Biochemist: Which surface of the target does the binder cover?

Structural biologist: A glutamate-rich patch, mostly loops, on a dinitrogenase iron-molybdenum cofactor biosynthesis domain-containing protein from Sulfolobales. The binder is a nanobody. All structures and outcomes here are computed, and none is measured.

Biochemist: The target sequence is: MRIAIPVTNGYVEGPGEALKVQIYEVEGQEYKLIEEYENPALKAMAVRGAHMLKSAIDRGVNAVIVAEMGPPGLRLLQNYKIKAYLAEGLDVKTAIEKFIKGELPELIKPTHEEHHHHHHYY

The starting nanobody, numbered sequentially rather than by an antibody scheme, is: EVQLVESGGGLVQPGGSLRLSCAASGFPFSRFSIAWFRQAPGKEREGVSGIRLSDGSTYYADSVKGRFTISSDNAKNTVYLQMNSLRPEDTAVYYCARRSSGRWNILNVDRYVYWGKGTLVTVSS

Predicted complex (target, then binder):
């Protein structure tokens, strides 16, 4: 199966925050990196996480491992029947190993909300 | 278990200084972002200052720039807020909060899930 992971300096981050996206092929207890690319979220003006997730969808992923997930991103994944898993504060190796063991919580709700009264400039 | 414990609040005269501490435990400290928020009576909780612990980047609300300084001691898993030139308008309960490491919307209250109980700062003559 294929998984996407937003990564900065070897650590899992949010889809809108990470510098790179890594695509892994996972089979049984084994996994390998098959692609790494610049996160399209970095060039987006709005809904940054959804741009990362769309790029992963286009690469045929079955799941994502993320450090956070907003409402638009989760809705997008649900529309494509792609599962999201939470890996706060984990390096990529640890996150994938926990995923294989079924130890990462699945995200069925966003980790945070987004409101229009927020300061968008920080 | 994630814990955030604020301390250092108190009564101080206008123009005075206080240093707040946020002692953190239960998570890999350097992989997260921590911010200070404050809430005055009858007002919404507002962002004051934040730090991305993975690279040390700091963020300030315009109302506190030049007066407040956020810092960390990663060996002690502690974030500090040095508050100088305090004004009556700075009177509030101050909270520290944690989120996943990030660089966008760092002072947005909705991005934070884990909160301390707060420490009261009163600036009054």
């Amino acid at each position: 199966m294929r998984i996407a992971i937003p990564v900065t300096n070897g650590y899992v981050e949010g889809p809108g925050e990470a510098l790179k996206v890594q695509i892994y092929e996972v089979e049984g207890q084994e996994y390998k990196l098959i692609e790494e690319y610049e996160n399209p979220a970095l060039k987006a003006m709005a809904v940054r996480g959804a741009h990362m997730l769309k790029s992963a969808i286009d690469r045929g992923v079955n799941a994502v491992i993320v450090a956070e997930m907003g409402p638009p991103g989760l809705r997008l994944l649900q529309n494509y029947k792609i599962k999201a898993y939470l890996a706060e504060g984990l390096d990529v190796k640890t996150a994938i190993e926990k995923f294989i063991k079924g130890e990462l919580p699945e995200l069925i709700k966003p980790t945070h909300e987004e409101h229009h009264h927020h300061h968008h400039y920080y | 278990e994630v814990q955030l414990v604020e301390s250092g609040g108190g009564l101080v005269q206008p123009g005075g200084s206080l240093r707040l501490s946020c002692a953190a435990s239960g998570f890999p400290f350097s992989r997260f972002s921590i911010a200070w928020f404050r809430q005055a009576p009858g007002k919404e909780r507002e962002g004051v200052s934040g730090i991305r612990l993975s690279d040390g980047s700091t963020y300030y609300a315009d109302s506190v720039k030049g007066r407040f300084t956020i810092s960390s001691d990663n060996a002690k898993n502690t974030v500090y807020l040095q508050m100088n030139s305090l004004r009556p308008e700075d009177t509030a309960v101050y909270y520290c909060a944690r989120r996943s490491s990030g660089r966008w919307n760092i002072l947005n209250v909705d991005r934070y899930v884990y909160w301390g109980k707060g420490t009261l700062v009163t600036v009054s003559s």

What does the first trial, p.Trp104Phe + p.Asp110Ser, do?

Structural biologist: In the binder's CDR3, Trp104 hydrogen-bonds to the backbone of target Gly16 and rests against Glu17 and Arg48, while Asp110 grazes the histidine-rich tail. The pair scores above the start and becomes the template, the best design so far. Phe104 makes a backbone hydrogen bond to target Glu17 and also reaches Leu42. The smaller ring may fit better, though shedding a negative charge near an acidic surface could also help.

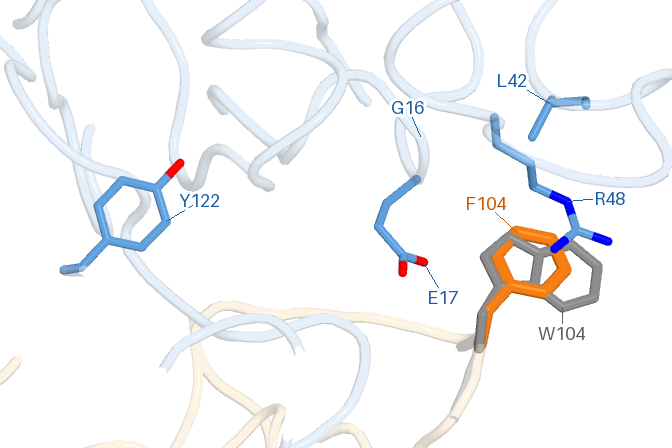
Mutation p.Trp104Phe near target Gly16, Glu17, Leu42 and Arg48, with the old side chain gray, the new one orange and target residues blue. Only one of the repeated predictions is pictured each time, with dashes for its possible hydrogen bonds; some don't hold up in repeat predictions, and the text doesn't count them.

Biochemist: And p.Ser30Lys + p.Ser101Gly?

Structural biologist: Ser30 in CDR1 has no stable partner, and Ser101 in CDR3 brushes target Glu13 and Glu17. The variant scores far below the template. Gly101 loses touch with Glu13, and binder Arg103 gains target Leu19. Glycine may loosen the loop, but these small contact changes hardly explain the drop.

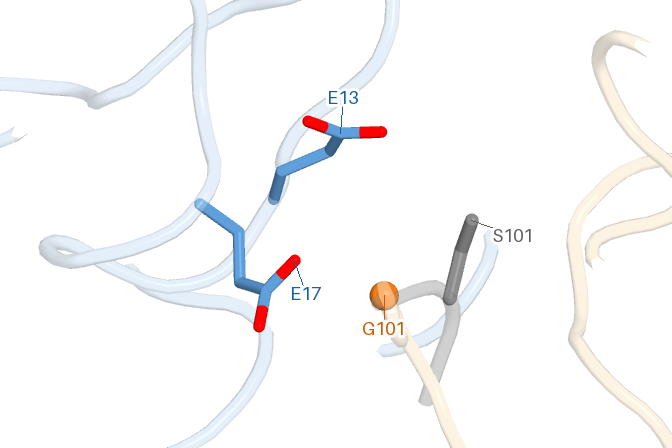
Mutation p.Ser101Gly beside target Glu13 and Glu17.

Biochemist: What about p.Arg99His + p.Ser110Thr?

Structural biologist: Arg99 in CDR3 forms salt bridges with target Glu17 and Glu68; Ser110 skims the tail. This is predicted to weaken binding greatly, leaving no reliable pose. Histidine, shorter and mostly neutral, probably cannot replace those bridges.

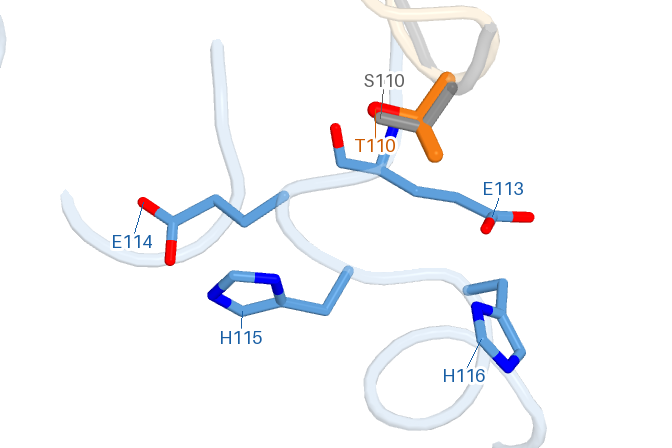
Mutation p.Ser110Thr laid onto the template's pose, near target Glu113, Glu114, His115 and His116.

Biochemist: How does p.Ser101Gly + p.Gly102Asn fare?

Structural biologist: Both original residues lightly touch target Glu17, and Ser101 also Glu13. It scores far below the template, without a dependable binding mode. Moving the glycine along may disturb the loop's shape.

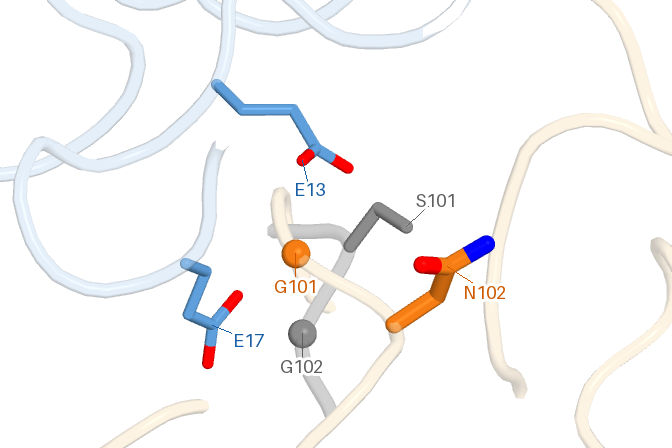
Mutations p.Ser101Gly + p.Gly102Asn near target Glu13 and Glu17.

Biochemist: And p.Arg99Met + p.Phe104Tyr?

Structural biologist: Arg99 pairs with target Glu17 and Glu68, and Phe104 lies against Glu17, Leu42 and Arg48. Predicted binding weakens sharply, and placement becomes uncertain. Methionine has no charge to offer, so tyrosine's added hydroxyl need not be at fault.

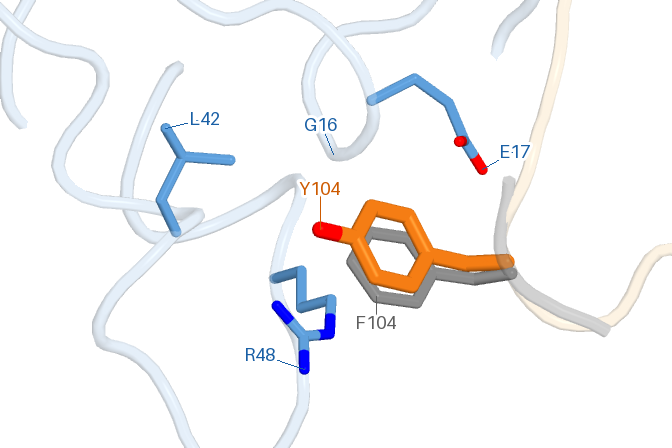
Mutation p.Phe104Tyr among target Gly16, Glu17, Leu42 and Arg48.

Biochemist: What happens with p.Arg31Gly + p.Ser110Gln?

Structural biologist: Arg31 in CDR1 presses against target Tyr11 and Gly89, hydrogen-bonding to both; Ser110 skims the tail. The result scores far below the template. Gly31 keeps only faint contact, and the nanobody shifts, bringing its Ser30 and Ser54 onto target Tyr11. Binder Arg111 loses its salt bridge to target Glu17, which may be part of the cost.

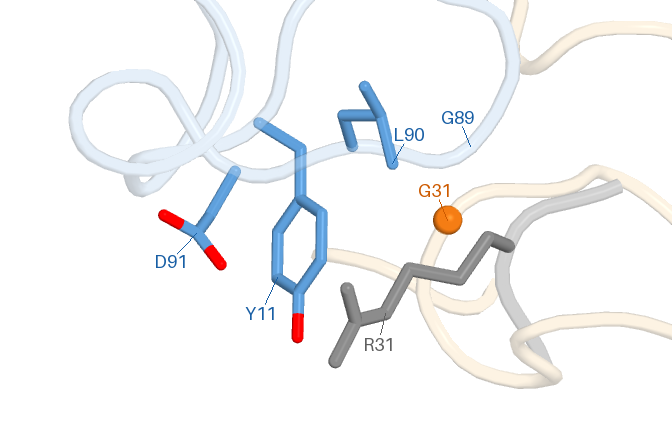
Mutation p.Arg31Gly near target Tyr11, Gly89, Leu90 and Asp91.

Biochemist: And p.Arg103Asp + p.Ser110Leu?

Structural biologist: Arg103 in CDR3 hydrogen-bonds with target Glu17, while Ser110 is peripheral. A large weakening of binding is predicted, with no trustworthy pose. Aspartate beside a glutamate probably brings repulsion, though leucine may contribute.

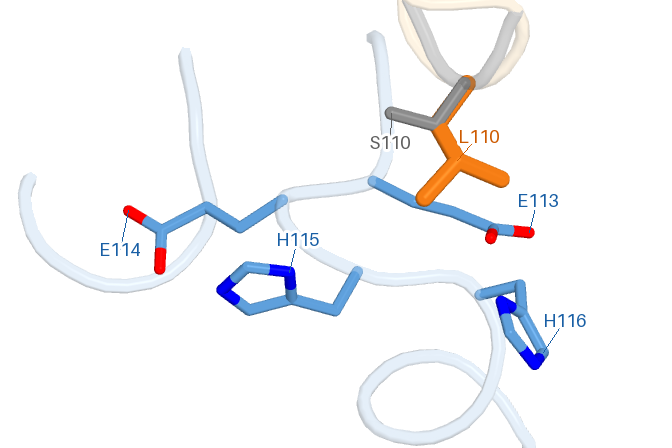
Mutation p.Ser110Leu laid onto the template's pose, near target Glu113, Glu114, His115 and His116.

Biochemist: How about p.Arg31Gly + p.Asn105Asp?

Structural biologist: Arg31 holds target Tyr11 and Gly89; Asn105 in CDR3 has no lasting contact. This is predicted to strengthen binding and becomes the template. The nanobody shifts again: its Ser30 and Ser54 meet target Tyr11, and Ser54's backbone bonds to Asn9. This time binder Arg111 keeps its bridge to target Glu17. Both Gly31 variants come from the same template, so the mutations at 105 and 110 separate them, although Asp105 itself finds no steady partner.

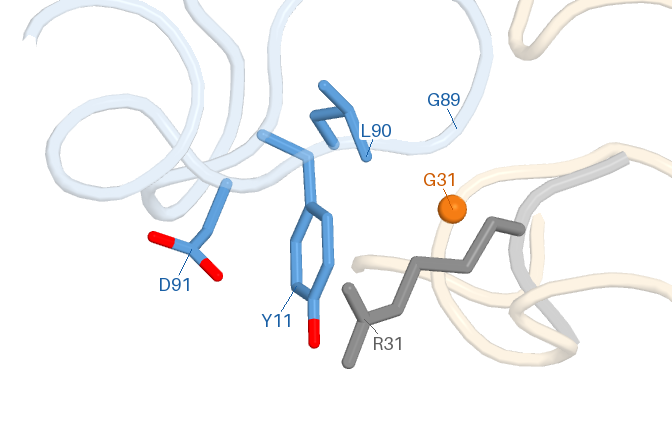
Mutation p.Arg31Gly beside target Tyr11, Gly89, Leu90 and Asp91.

Biochemist: What does p.Ser30Lys + p.Ser101Gly do on this template?

Structural biologist: Ser30 now rests on target Tyr11, and Ser101 hydrogen-bonds to Glu13. It scores far below the template. The Glu13 bond disappears, Lys30 only grazes Tyr11, and binder Asp105 comes near the like-charged target Glu17. Any of these could hurt.

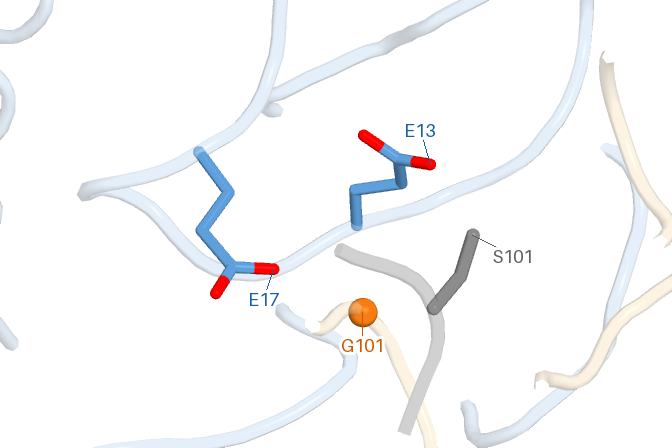
Mutation p.Ser101Gly near target Glu13 and Glu17.

Biochemist: And p.Ser101Gly + p.Val109Pro?

Structural biologist: Ser101 bonds to target Glu13; Val109 in CDR3 has no regular partner. The pair scores below the template. The Glu13 bond goes, and binder Gly102 and Arg103 gain hydrogen bonds to target Glu17 while Arg99 and Phe104 lose their bonds to it. The loop seems to settle less favorably.

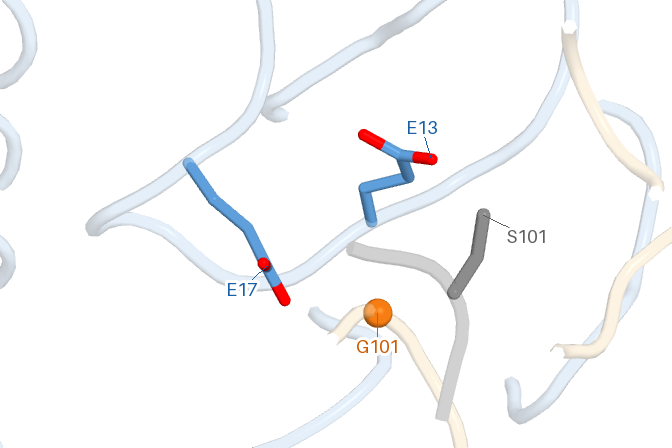
Mutation p.Ser101Gly with target Glu13 and Glu17.

Biochemist: What about p.Ser101Gly + p.Val113Lys?

Structural biologist: Ser101 has its bond to target Glu13, and Val113 in CDR3 makes no steady contact. This too is predicted to weaken binding. Lys113 brushes target Thr111, and binder Arg52 gains a salt bridge to target Glu17, but the same bonds are lost as before. That repetition points toward the shared glycine.

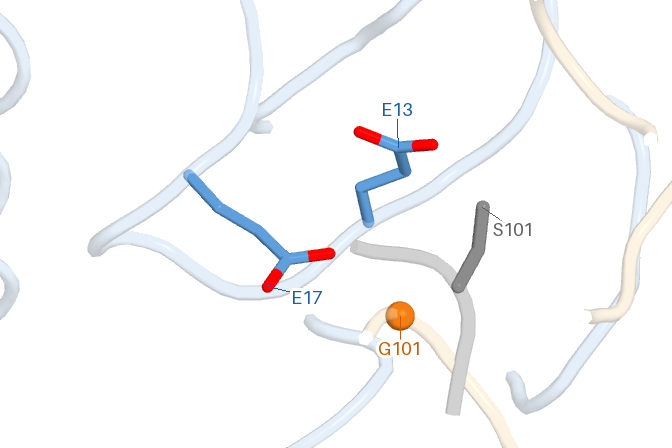
Mutation p.Ser101Gly alongside target Glu13 and Glu17.

Biochemist: And p.Ser54Lys + p.Ser100Ile?

Structural biologist: Ser54 in CDR2 contacts target Asn9 and Tyr11. Ser100 in CDR3 sits against Glu68 and Glu88, hydrogen-bonding to the latter. The variant scores far below the template and cannot be placed confidently. Isoleucine plausibly crowds those carboxylates while offering no hydroxyl.

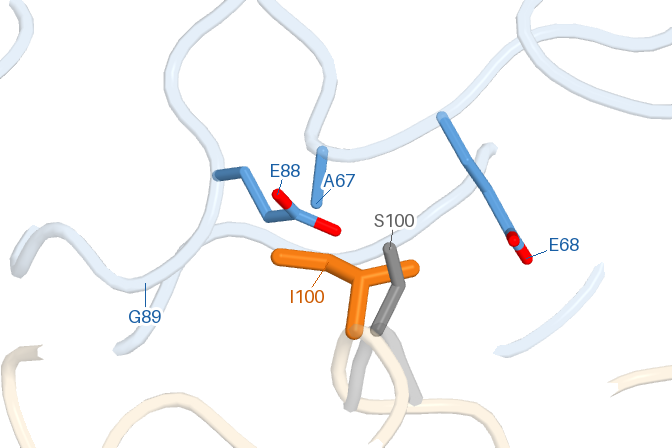
Mutation p.Ser100Ile laid onto the template's pose, among target Ala67, Glu68, Glu88 and Gly89.

Biochemist: How does p.Asp55His + p.Ser100Lys do?

Structural biologist: Asp55 in CDR2 leans on target Thr8, and Ser100 bonds to Glu88. Binding is predicted to weaken greatly, with no clear pose. Lysine suits glutamates in charge, so size may be the limit at 100, unless His55 is responsible.

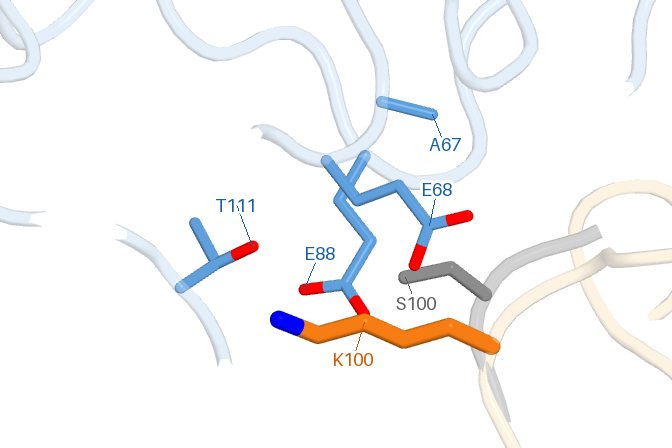
Mutation p.Ser100Lys near target Ala67, Glu68, Glu88 and Thr111.

Biochemist: And p.Arg99Ala + p.Ser110Asn?

Structural biologist: Arg99 bridges to target Glu17; Ser110 now has no stable contact. It scores far below the template, lacking a reliable pose. As with histidine and methionine, losing arginine's charge and reach is the likeliest cause.

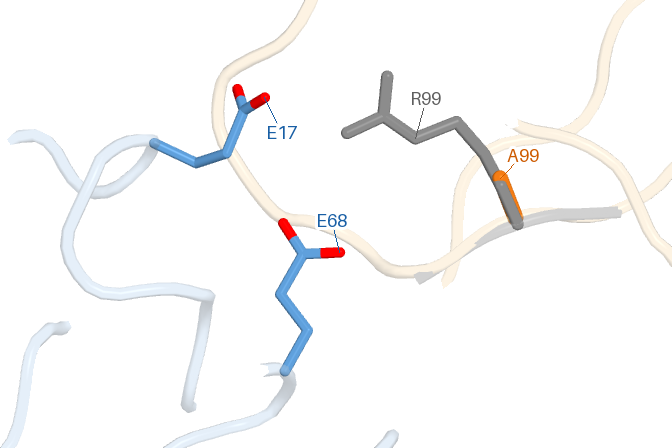
Mutation p.Arg99Ala laid onto the template's pose, near target Glu17 and Glu68.

Biochemist: What about p.Phe32Lys + p.Phe104Glu?

Structural biologist: Phe32 in CDR1 covers target Glu88 and Gly89, and Phe104 covers Glu17, Leu42 and Arg48. Predicted binding weakens steeply, and no convincing pose emerges. Both rings' flat packing surfaces are gone, and the new glutamate may repel target Glu17.

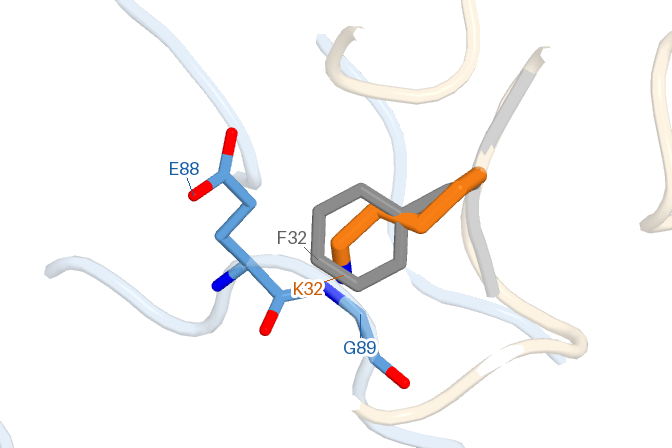
Mutation p.Phe32Lys laid onto the template's pose, beside target Glu88 and Gly89.

Biochemist: And p.Ser30Lys + p.Ser33Ile?

Structural biologist: Ser30 rests on target Tyr11; Ser33, also in CDR1, has no steady partner. The pair scores above the template and replaces it. Lys30 grazes Tyr11 and Ile33 makes no stable contact. Binder Arg103 gains target Leu19, while Arg52 loses a bridge to target Glu13, so contacts leave the gain unexplained. Lys30 is evidently tolerable here, casting further suspicion on Gly101 in the earlier pairings.

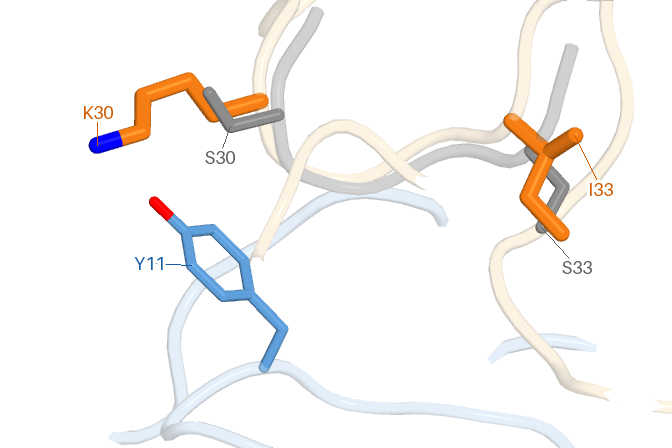
Mutations p.Ser30Lys + p.Ser33Ile near target Tyr11.

Biochemist: What does p.Asp55Asn + p.Phe104Gly do?

Structural biologist: Asp55 hydrogen-bonds to target Asn9, and Phe104 lies against Glu17, Leu42 and Arg48. This scores far below the template, with placement uncertain. Asparagine can still hydrogen-bond, so the missing ring is the stronger suspect.

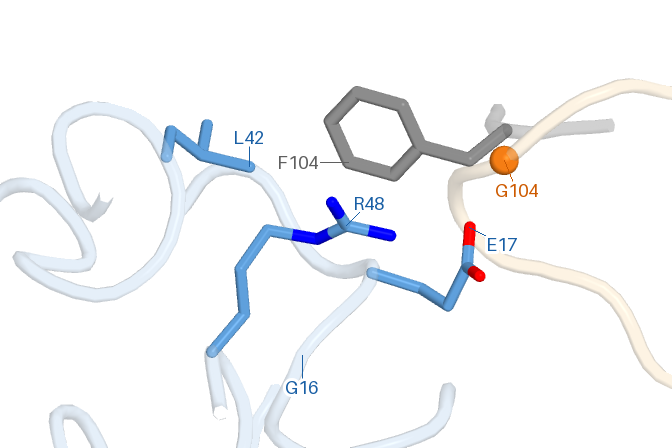
Mutation p.Phe104Gly laid onto the template's pose, among target Gly16, Glu17, Leu42 and Arg48.

Biochemist: And p.Gly102Ser + p.Arg103Lys?

Structural biologist: Gly102 brushes target Glu13 and Glu17. Arg103 bridges to Glu13, hydrogen-bonds with Thr8 and Glu17, and lies on Leu19. The mutations are predicted to weaken binding greatly, leaving no dependable pose. Lysine keeps the charge but may not reproduce arginine's spread of bonds, or the loop may need glycine at 102.

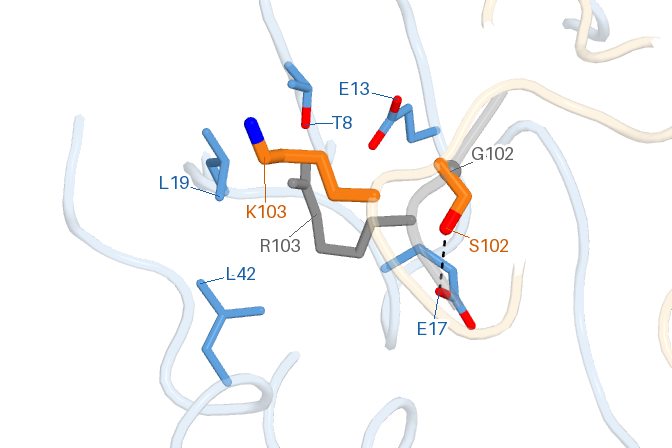
Mutations p.Gly102Ser + p.Arg103Lys near target Thr8, Glu13, Glu17, Leu19 and Leu42.

Biochemist: Which design is best overall?

Structural biologist: The one carrying p.Ser30Lys + p.Arg31Gly + p.Ser33Ile + p.Trp104Phe + p.Asn105Asp + p.Asp110Ser. It scores far above the start, with a confidently predicted interface. Its sequence is: EVQLVESGGGLVQPGGSLRLSCAASGFPFKGFIIAWFRQAPGKEREGVSGIRLSDGSTYYADSVKGRFTISSDNAKNTVYLQMNSLRPEDTAVYYCARRSSGRFDILNVSRYVYWGKGTLVTVSS

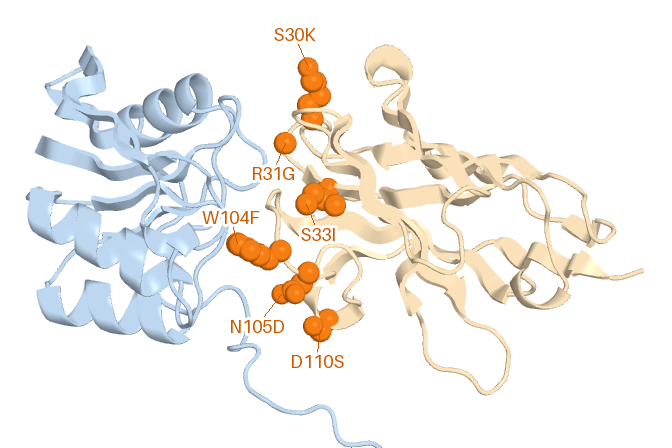
The final complex, with the target pale blue, the binder pale orange and side chains that differ from the start as orange spheres.

Biochemist: So what does this target want from a binder?

Structural biologist: The predictions favor an arginine-rich CDR3 facing the target's glutamates: Arg98 to Glu88, Arg99 to Glu17, Arg103 to Glu13, and Arg111 to Glu17 and Glu68. They favor small hydroxyl side chains at binder positions 100 and 101, bonding to target Glu88 and Glu13, followed by glycine at 102. Binder Phe104 supplies a ring against target Leu42 and Arg48, and Phe32 another over Glu88 and Gly89. At the edge, CDR2's Ser54 and Asp55 meet target Tyr11 and Asn9, while CDR1 has some room to vary.

They disfavor replacing Arg99 or Arg103, adding bulk at 100, putting glycine at 101 and removing the ring at 104. Every mutation comes paired with another, so these preferences remain inferences.